User: The target is a (2Fe-2S) ferredoxin domain-containing protein from Planctomycetota, possibly just one domain of it, and the binder is a nanobody.

Target: MTSDQDSAAPAAPLTTKVKPPAQILFCKGCCCGKTERGLPEVPVDRLKAIWKSEKLNKGVQLTISGCLGPCDLPNVAVVVTPQGTEWYGRLDGDAHYDAIIDWARACLAEGSALPMPKSLEPNRFERF

Starting nanobody: QVQLQESGGGLVQAGGSLRLSCAASGRTDSIFSMGWFRQAPGKEREFVAAITLRRGFTYDADSVKGRFAISRDNAKNTVYLQMNSLKPEDTAVYYCAANESPYGFLSVEAYDYWGQGTQVTVSS

Modelled complex:
């Protein structure tokens, strides 16, 4: 080989072995979860317990985040997939969180990022 | 357009075993999950077990966990419920069901196709 191989090769991109098909981030803070201000609960303990007991992180990574920005739409969640992001607001009560849990179960069972259930379509908003 | 046929029910002594089968026919390539539900006299139909057909993920109700096991055949159009350590409380009509949607497959309400049911009776 000639000296052309002496030039530094570009650094390889970083990789990770943890590659779930989707991630969901729940806003907790700022306005989200402020029940003392009359705003809806974010059921963090329930979500964490279900994710742990059903090992849902292999299908959808659960992240409890601080404020995500849209403080006029509590409570907010963001779904992140290889295809992009989807923003959901005004999440309130068991029906919304049950639908998200069902969605996470479906993603795990299928091994891919499935669309959010239609019952949550009214909660979808354009962030950008 | 999916038809379901259960078999394998019967009378068994407490502590015994039964194996239920459910064969799906018709438009079976549209099925996401199949499951077993049961209904005792005077009670609502309740979830027992489910399996997703493509990847074979299994789910069991807490009341049967460790005692019942759902499985599927290689052709993915027949599911089985192996029922071990049977108790008199397991006495019910057992229904096979199929669901084309990936959502809510642990809930009775999500299932559109139902078999006729097979009686399981567990005596003391």
């Amino acid at each position: 080989m000639t000296s052309d191989q002496d030039s530094a090769a570009p650094a390889a991109p970083l990789t990770t072995k943890v590659k779930p098909p989707a991630q969901i981030l729940f806003c907790k803070g700022c306005c989200c979860g402020k029940t003392e201000r009359g705003l809806p609960e974010v059921p963090v303990d329930r979500l964490k317990a279900i994710w742990k007991s059903e090992k849902l992180n292999k299908g959808v990574q659960l992240t409890i985040s601080g404020c995500l920005g849209p403080c006029d739409l509590p409570n907010v969640a963001v779904v992140v997939t290889p295809q992009g992001t989807e923003w959901y607001g005004r999440l309130d009560g068991d029906a919304h969180y049950d639908a998200i849990i069902d969605w996470a179960r479906a993603c795990l069972a299928e091994g891919s990022a499935l669309p959010m259930p239609k019952s949550l379509e009214p909660n979808r908003f354009e962030r950008f | 357009q999916v038809q379901l046929q259960e078999s394998g029910g019967g009378l068994v002594q407490a502590g015994g075993s039964l194996r239920l089968s459910c064969a799906a026919s018709g438009r079976t390539d549209s099925i996401f999950s199949m499951g077993w539900f049961r209904q005792a006299p005077g009670k609502e139909r309740e979830f027992v077990a489910a399996i997703t057909l493509r990847r074979g993920f299994t789910y069991d109700a807490d009341s049967v966990k460790g005692r019942f096991a759902i499985s599927r055949d290689n052709a993915k159009n027949t599911v089985y419920l192996q029922m071990n350590s049977l108790k008199p409380e397991d006495t019910a009509v057992y229904y096979c069901a199929a669901n084309e949607s990936p959502y809510g497959f642990l809930s009775v309400e999500a299932y559109d196709y139902w078999g006729q049911g097979t009686q399981v009776t567990v005596s003391s």

Where is the site?

Expert: It covers a helical stretch around target Asp102 to Glu110, the following loop through Pro117, and nearby Glu54. Numbering runs sequentially along each chain, not by an antibody scheme. All structures and binding effects here are computed and would need experiments to confirm them. Each mutant is compared with the parent, the best design so far.

User: In the binder's CDR3, Tyr103 packs against target Trp103, Ala106 and Pro117 and hydrogen-bonds to the Pro115 backbone, while Leu106 rests on target Arg105. Should I worry that Y103T/L106D might wreck binding?

Expert: Yes, binding is predicted to worsen sharply, and no reliable complex emerges. Threonine probably cannot span the gap the ring fills, though either substitution could be responsible.

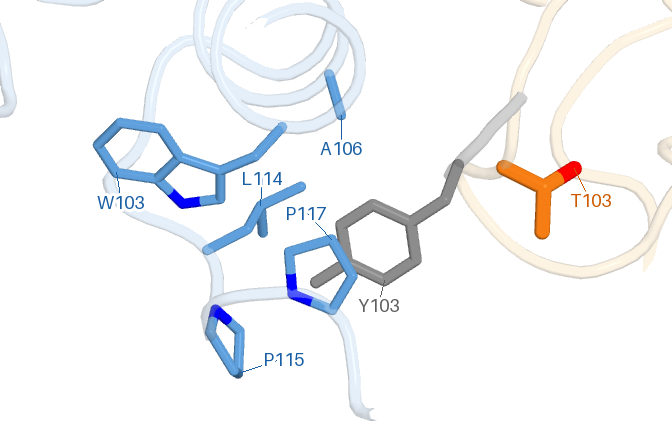
Y103T overlaid on the parent's pose near target Trp103, Ala106 and Pro115, with the old side chain gray, the new one orange and target residues blue. Each close-up shows one of several predicted models, with close polar atoms joined by dashes; the text goes by what most predictions agree on, which may be fewer bonds.

User: In CDR2, Arg54 forms a salt bridge with target Glu110 and hydrogen-bonds to its backbone. Arg55 lies against Glu110 and bonds to the Leu108 backbone. Is R54Y/R55L a gain-of-affinity change?

Expert: No, predicted affinity falls steeply, with no dependable placement of the nanobody. Removing both positive charges beside a glutamate is a plausible cause.

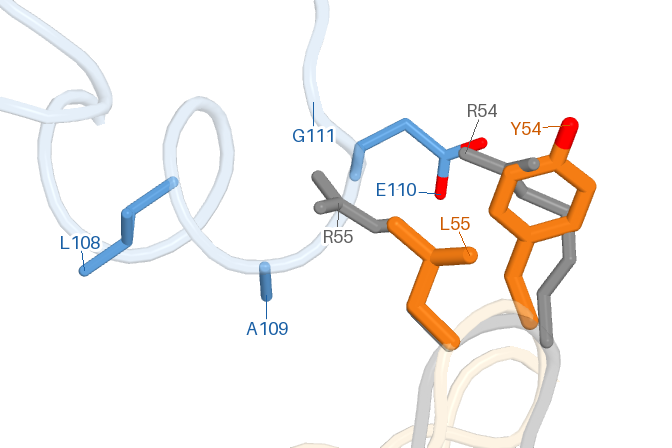
R54Y/R55L overlaid on the parent's pose near target Leu108 and Glu110.

User: CDR2's Phe57 sits against target Leu108 and Ala109. Is the F57R variant worth pursuing?

Expert: Not for binding, which is predicted to stay about level, so the parent stands. Arg57 touches the same two residues, its long carbon chain perhaps standing in for the ring. Binder Phe105 picks up Ala109, while Arg55 loses its bond to Leu108.

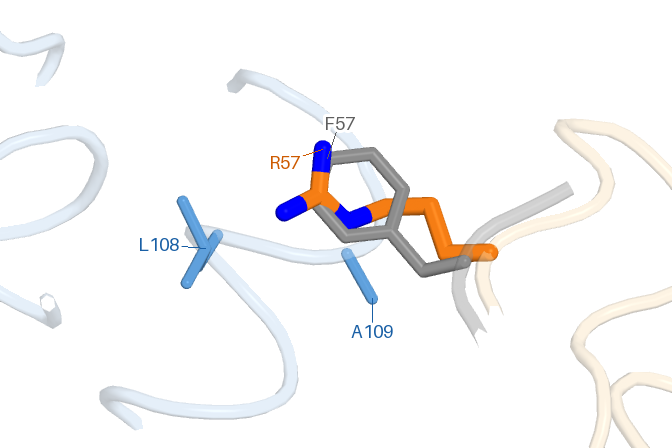
F57R beside target Leu108 and Ala109.

User: Tyr59, also in CDR2, only grazes target Arg105 and Ala109. Is Y59W expected to increase affinity?

Expert: Yes, an increase is expected, and this mutant becomes the parent. Trp59 hydrogen-bonds to target Glu54 and packs against both Glu54 and Arg105. The larger indole seems to fill space that tyrosine leaves open, and its NH suits a carboxylate partner.

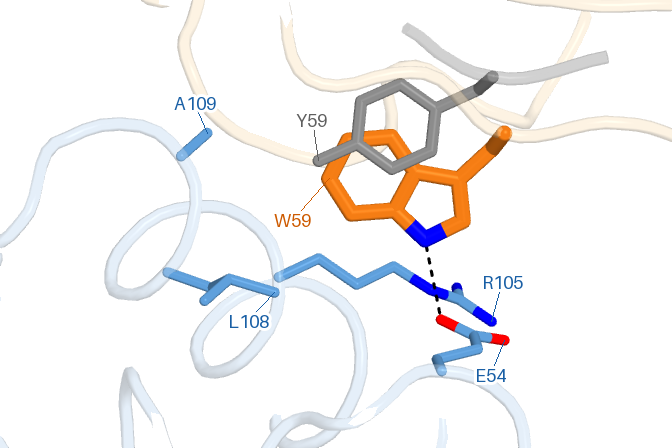
Y59W beside target Glu54 and Arg105.

User: Arg55 now bonds to the backbones of target Leu108 and Glu110, and CDR3's Phe105 leans on target Arg105. Would R55W/F105E make the binder better?

Expert: Probably not; the prediction is much worse and yields no credible pose. Tryptophan may be unable to reproduce arginine's backbone bonds, and glutamate offers an attractive charge but no ring for packing. Their effects cannot be separated here.

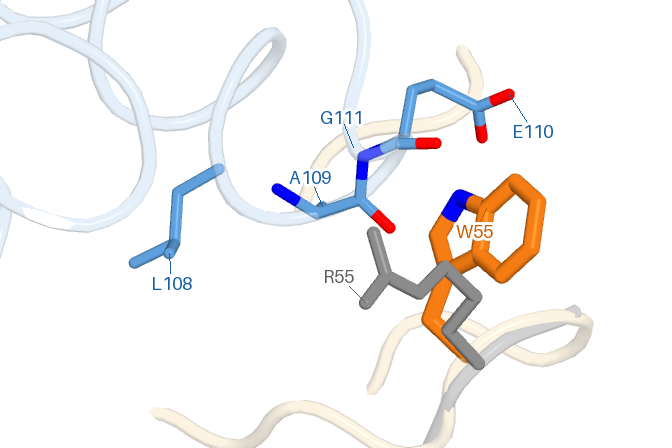
R55W overlaid on the parent's pose near target Leu108 and Glu110.

User: Gly104 in CDR3 scarcely reaches target Asp102. Does G104S reduce affinity?

Expert: Yes, modelled affinity decreases, so the parent is kept. Ser104 gains a hydrogen bond to Asp102, while Arg55 loses its bond to the Glu110 backbone. That trade does not clearly explain the drop, but it shows that a new hydrogen bond need not be a net gain.

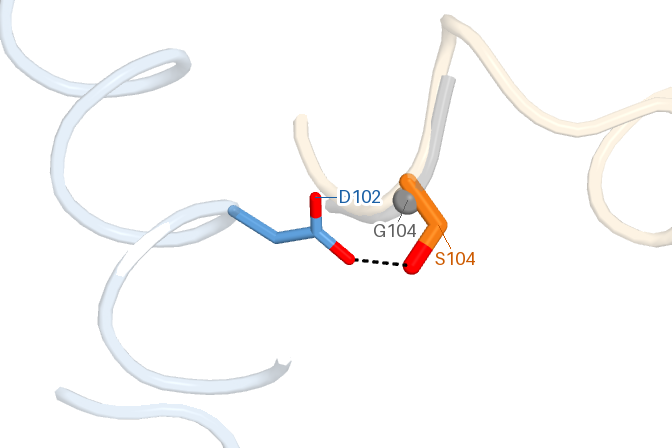
G104S beside target Asp102.

User: F57L/G104Y changes both the ring on target Leu108 and Ala109 and that glycine near Asp102. Is it likely to wreck binding?

Expert: No, it is predicted to enhance binding, and both substitutions pass into the new parent. Tyr104 packs on target Asp102 and Pro117 and makes a backbone hydrogen bond with Asp102, while Leu57 keeps only Leu108. Binder Phe32 and Phe105 gain contact with Ala109 as Thr52 loses it, and Glu110 loses its salt bridge to Arg54 and its bond to Arg55. The added packing may outweigh those losses, but neither substitution can be credited alone.

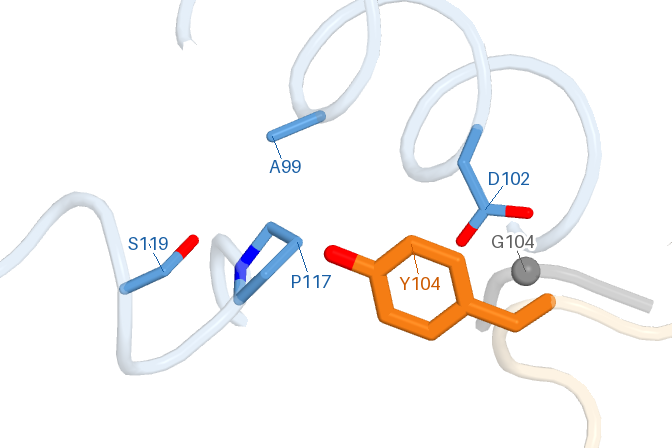
G104Y beside target Asp102 and Pro117.

User: Binder Tyr103 now contacts target Ala106 and Leu114, still bonding to the Pro115 backbone. Is Y103T by itself a gain-of-affinity substitution?

Expert: No, it greatly reduces predicted affinity and leaves no trustworthy pose. This time the loss belongs to one position. Threonine retains a hydroxyl, so what matters is probably tyrosine's reach and broad ring.

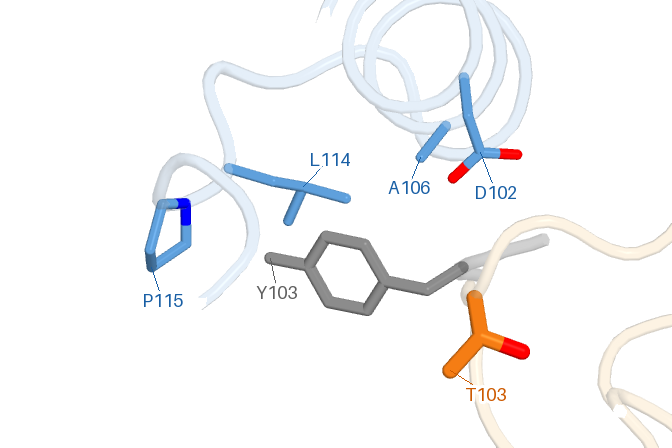
Y103T overlaid on the parent's pose near target Ala106, Leu114 and Pro115.

User: CDR1's Phe32 lies against target Ala109 and Glu110. Is F32Y worth pursuing?

Expert: Yes, it is predicted to bind better and takes over as the parent. Tyr32 packs only on Glu110, and Thr52 recovers Ala109. Binder Arg54 regains its salt bridge and packs on Glu110, though it gives up the backbone bond. Tyrosine makes no hydrogen bond of its own to the target, so the benefit may come through its neighbours.

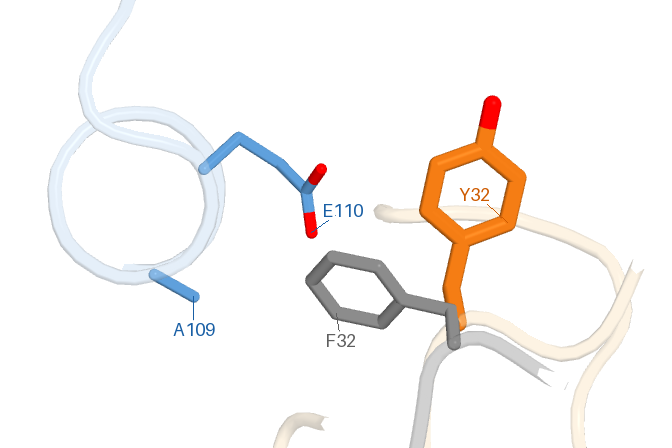
F32Y beside target Ala109 and Glu110.

User: With Arg54 paired to target Glu110 again, is R54D expected to increase affinity?

Expert: No, a large decrease is expected, with no convincing complex. Aspartate cannot form that salt bridge and would put a negative charge beside Glu110, which likely repels it.

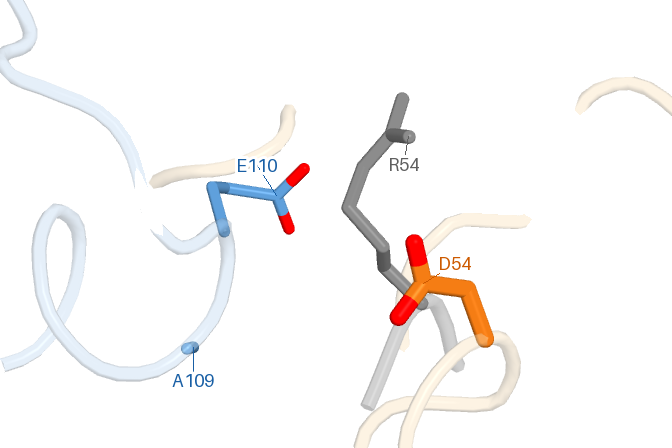
R54D overlaid on the parent's pose near target Ala109 and Glu110.

User: Would R54N/Y104N make the binder better? It replaces that same arginine, along with the tyrosine on target Asp102 and Pro117.

Expert: Probably not; it looks far worse in the prediction, and its placement is uncertain. Asparagine avoids charge repulsion, but it is probably too short to replace either residue's packing. Either loss, or both, could account for this.

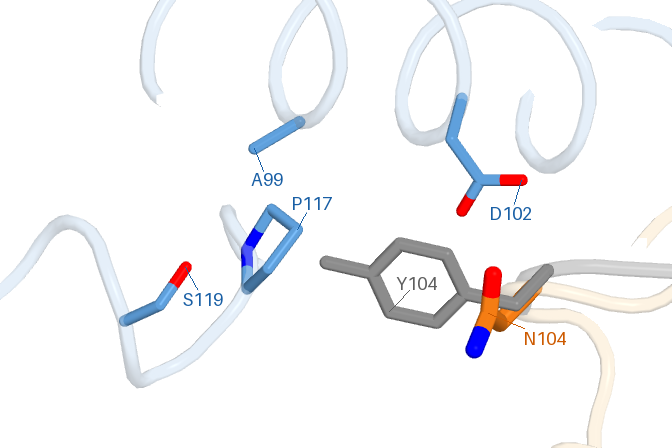
Y104N overlaid on the parent's pose near target Asp102 and Pro117.

User: Does Y104R, swapping only that ring on Asp102 and Pro117, reduce affinity?

Expert: No, computed affinity seems steady, and the parent keeps its tyrosine. Arg104 packs on Asp102 but lacks the backbone bond and the Pro117 contact. No salt bridge appears, although a long, positive side chain near an aspartate may compensate.

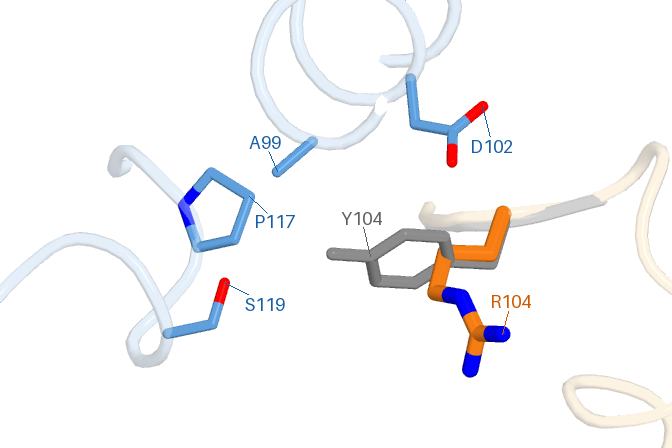
Y104R beside target Asp102 and Pro117.

User: Binder Tyr103 holds target Ala106, Leu114 and Pro115, and binder Phe105 covers target Arg105 and Ala109. Should I be worried about Y103R/F105S?

Expert: Yes, predicted binding deteriorates badly, and no pose is reliable. Arginine would bring a charge into largely nonpolar surroundings, and serine offers little packing surface. Both are plausible causes.

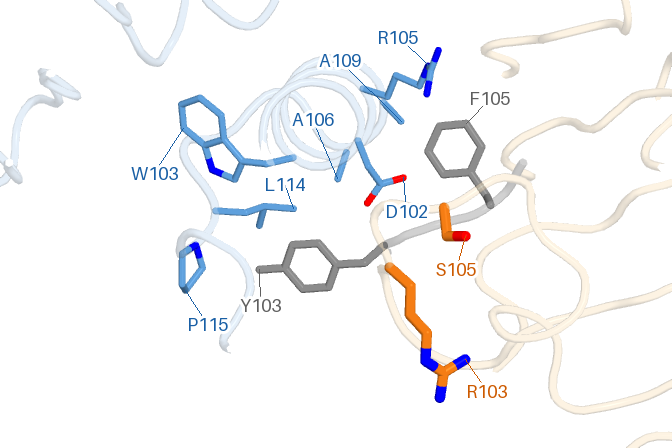
Y103R/F105S overlaid on the parent's pose near target Arg105, Ala106 and Leu114.

User: Tyr32 rests on target Glu110, while Trp59 bonds to Glu54 and packs on Glu54, Arg105 and Leu108. Is Y32L/W59Y a gain-of-affinity change?

Expert: No, predicted affinity drops a long way. Leu32 hardly reaches Glu110, and Tyr59 only brushes Glu54 and Leu108, without the hydrogen bond. Leu57 gains Ala109, apparently too little to offset two smaller side chains. This fits the earlier benefit of tryptophan, though position 32 may share the blame.

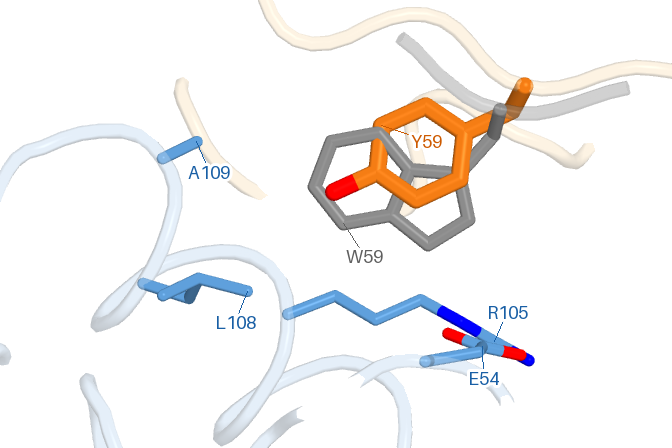
W59Y beside target Glu54, Arg105 and Leu108.

User: Is Y103V/Y104F worth pursuing? The first tyrosine contacts target Ala106, Leu114 and Pro115, and the second Asp102 and Pro117.

Expert: No, it is predicted to bind far worse, without a well-defined complex. Valine resembles threonine in size, so position 103 is the likelier culprit, but phenylalanine at 104 is untested alone.

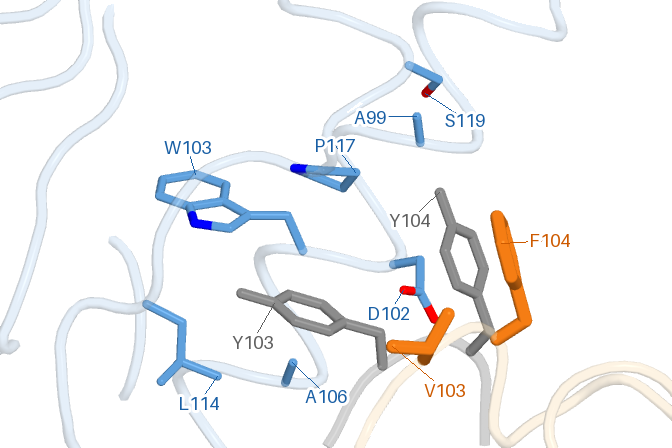
Y103V/Y104F overlaid on the parent's pose near target Asp102, Ala106, Leu114 and Pro117.

User: Which design comes out best overall?

Expert: The F32Y/F57L/Y59W/G104Y nanobody, which has a confidently modelled interface and is predicted to bind far better than the starting one.

Final sequence: QVQLQESGGGLVQAGGSLRLSCAASGRTDSIYSMGWFRQAPGKEREFVAAITLRRGLTWDADSVKGRFAISRDNAKNTVYLQMNSLKPEDTAVYYCAANESPYYFLSVEAYDYWGQGTQVTVSS

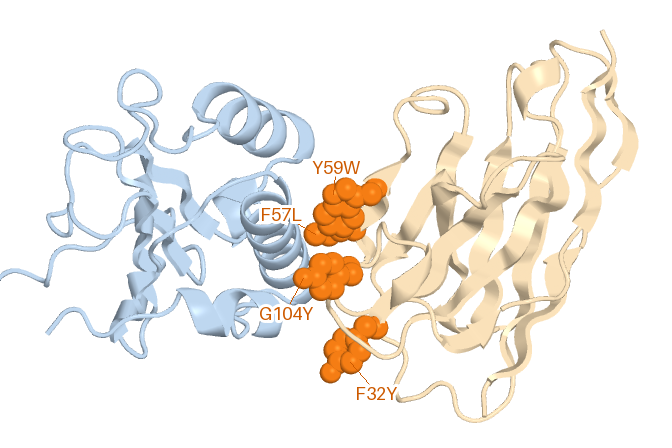
The final complex, with the target pale blue, the binder pale orange and side chains that differ from the start as orange spheres.

User: So what does this target want from a binder?

Expert: The predictions favor large side chains along the helix and the loop after it. In CDR3, they favor Tyr103 for packing on target Ala106 and Leu114 and bonding to the Pro115 backbone. Binder position 104 suits tyrosine or arginine against Asp102. Binder Phe105 and Leu106 cover target Arg105, though neither is tested alone.

In CDR2, they favor Trp59 against target Glu54 and Arg105, and a positive Arg54 opposite Glu110, with CDR1's Tyr32 alongside. Arg55 bonds to the Leu108 backbone and is replaced only in double mutants, both predicted to be poor. Position 57 appears more tolerant, provided it probably still reaches Leu108.

They argue against shortening binder Tyr103, putting serine at 104, placing an acid opposite Glu110, or shrinking the rings at 32 and 59 together.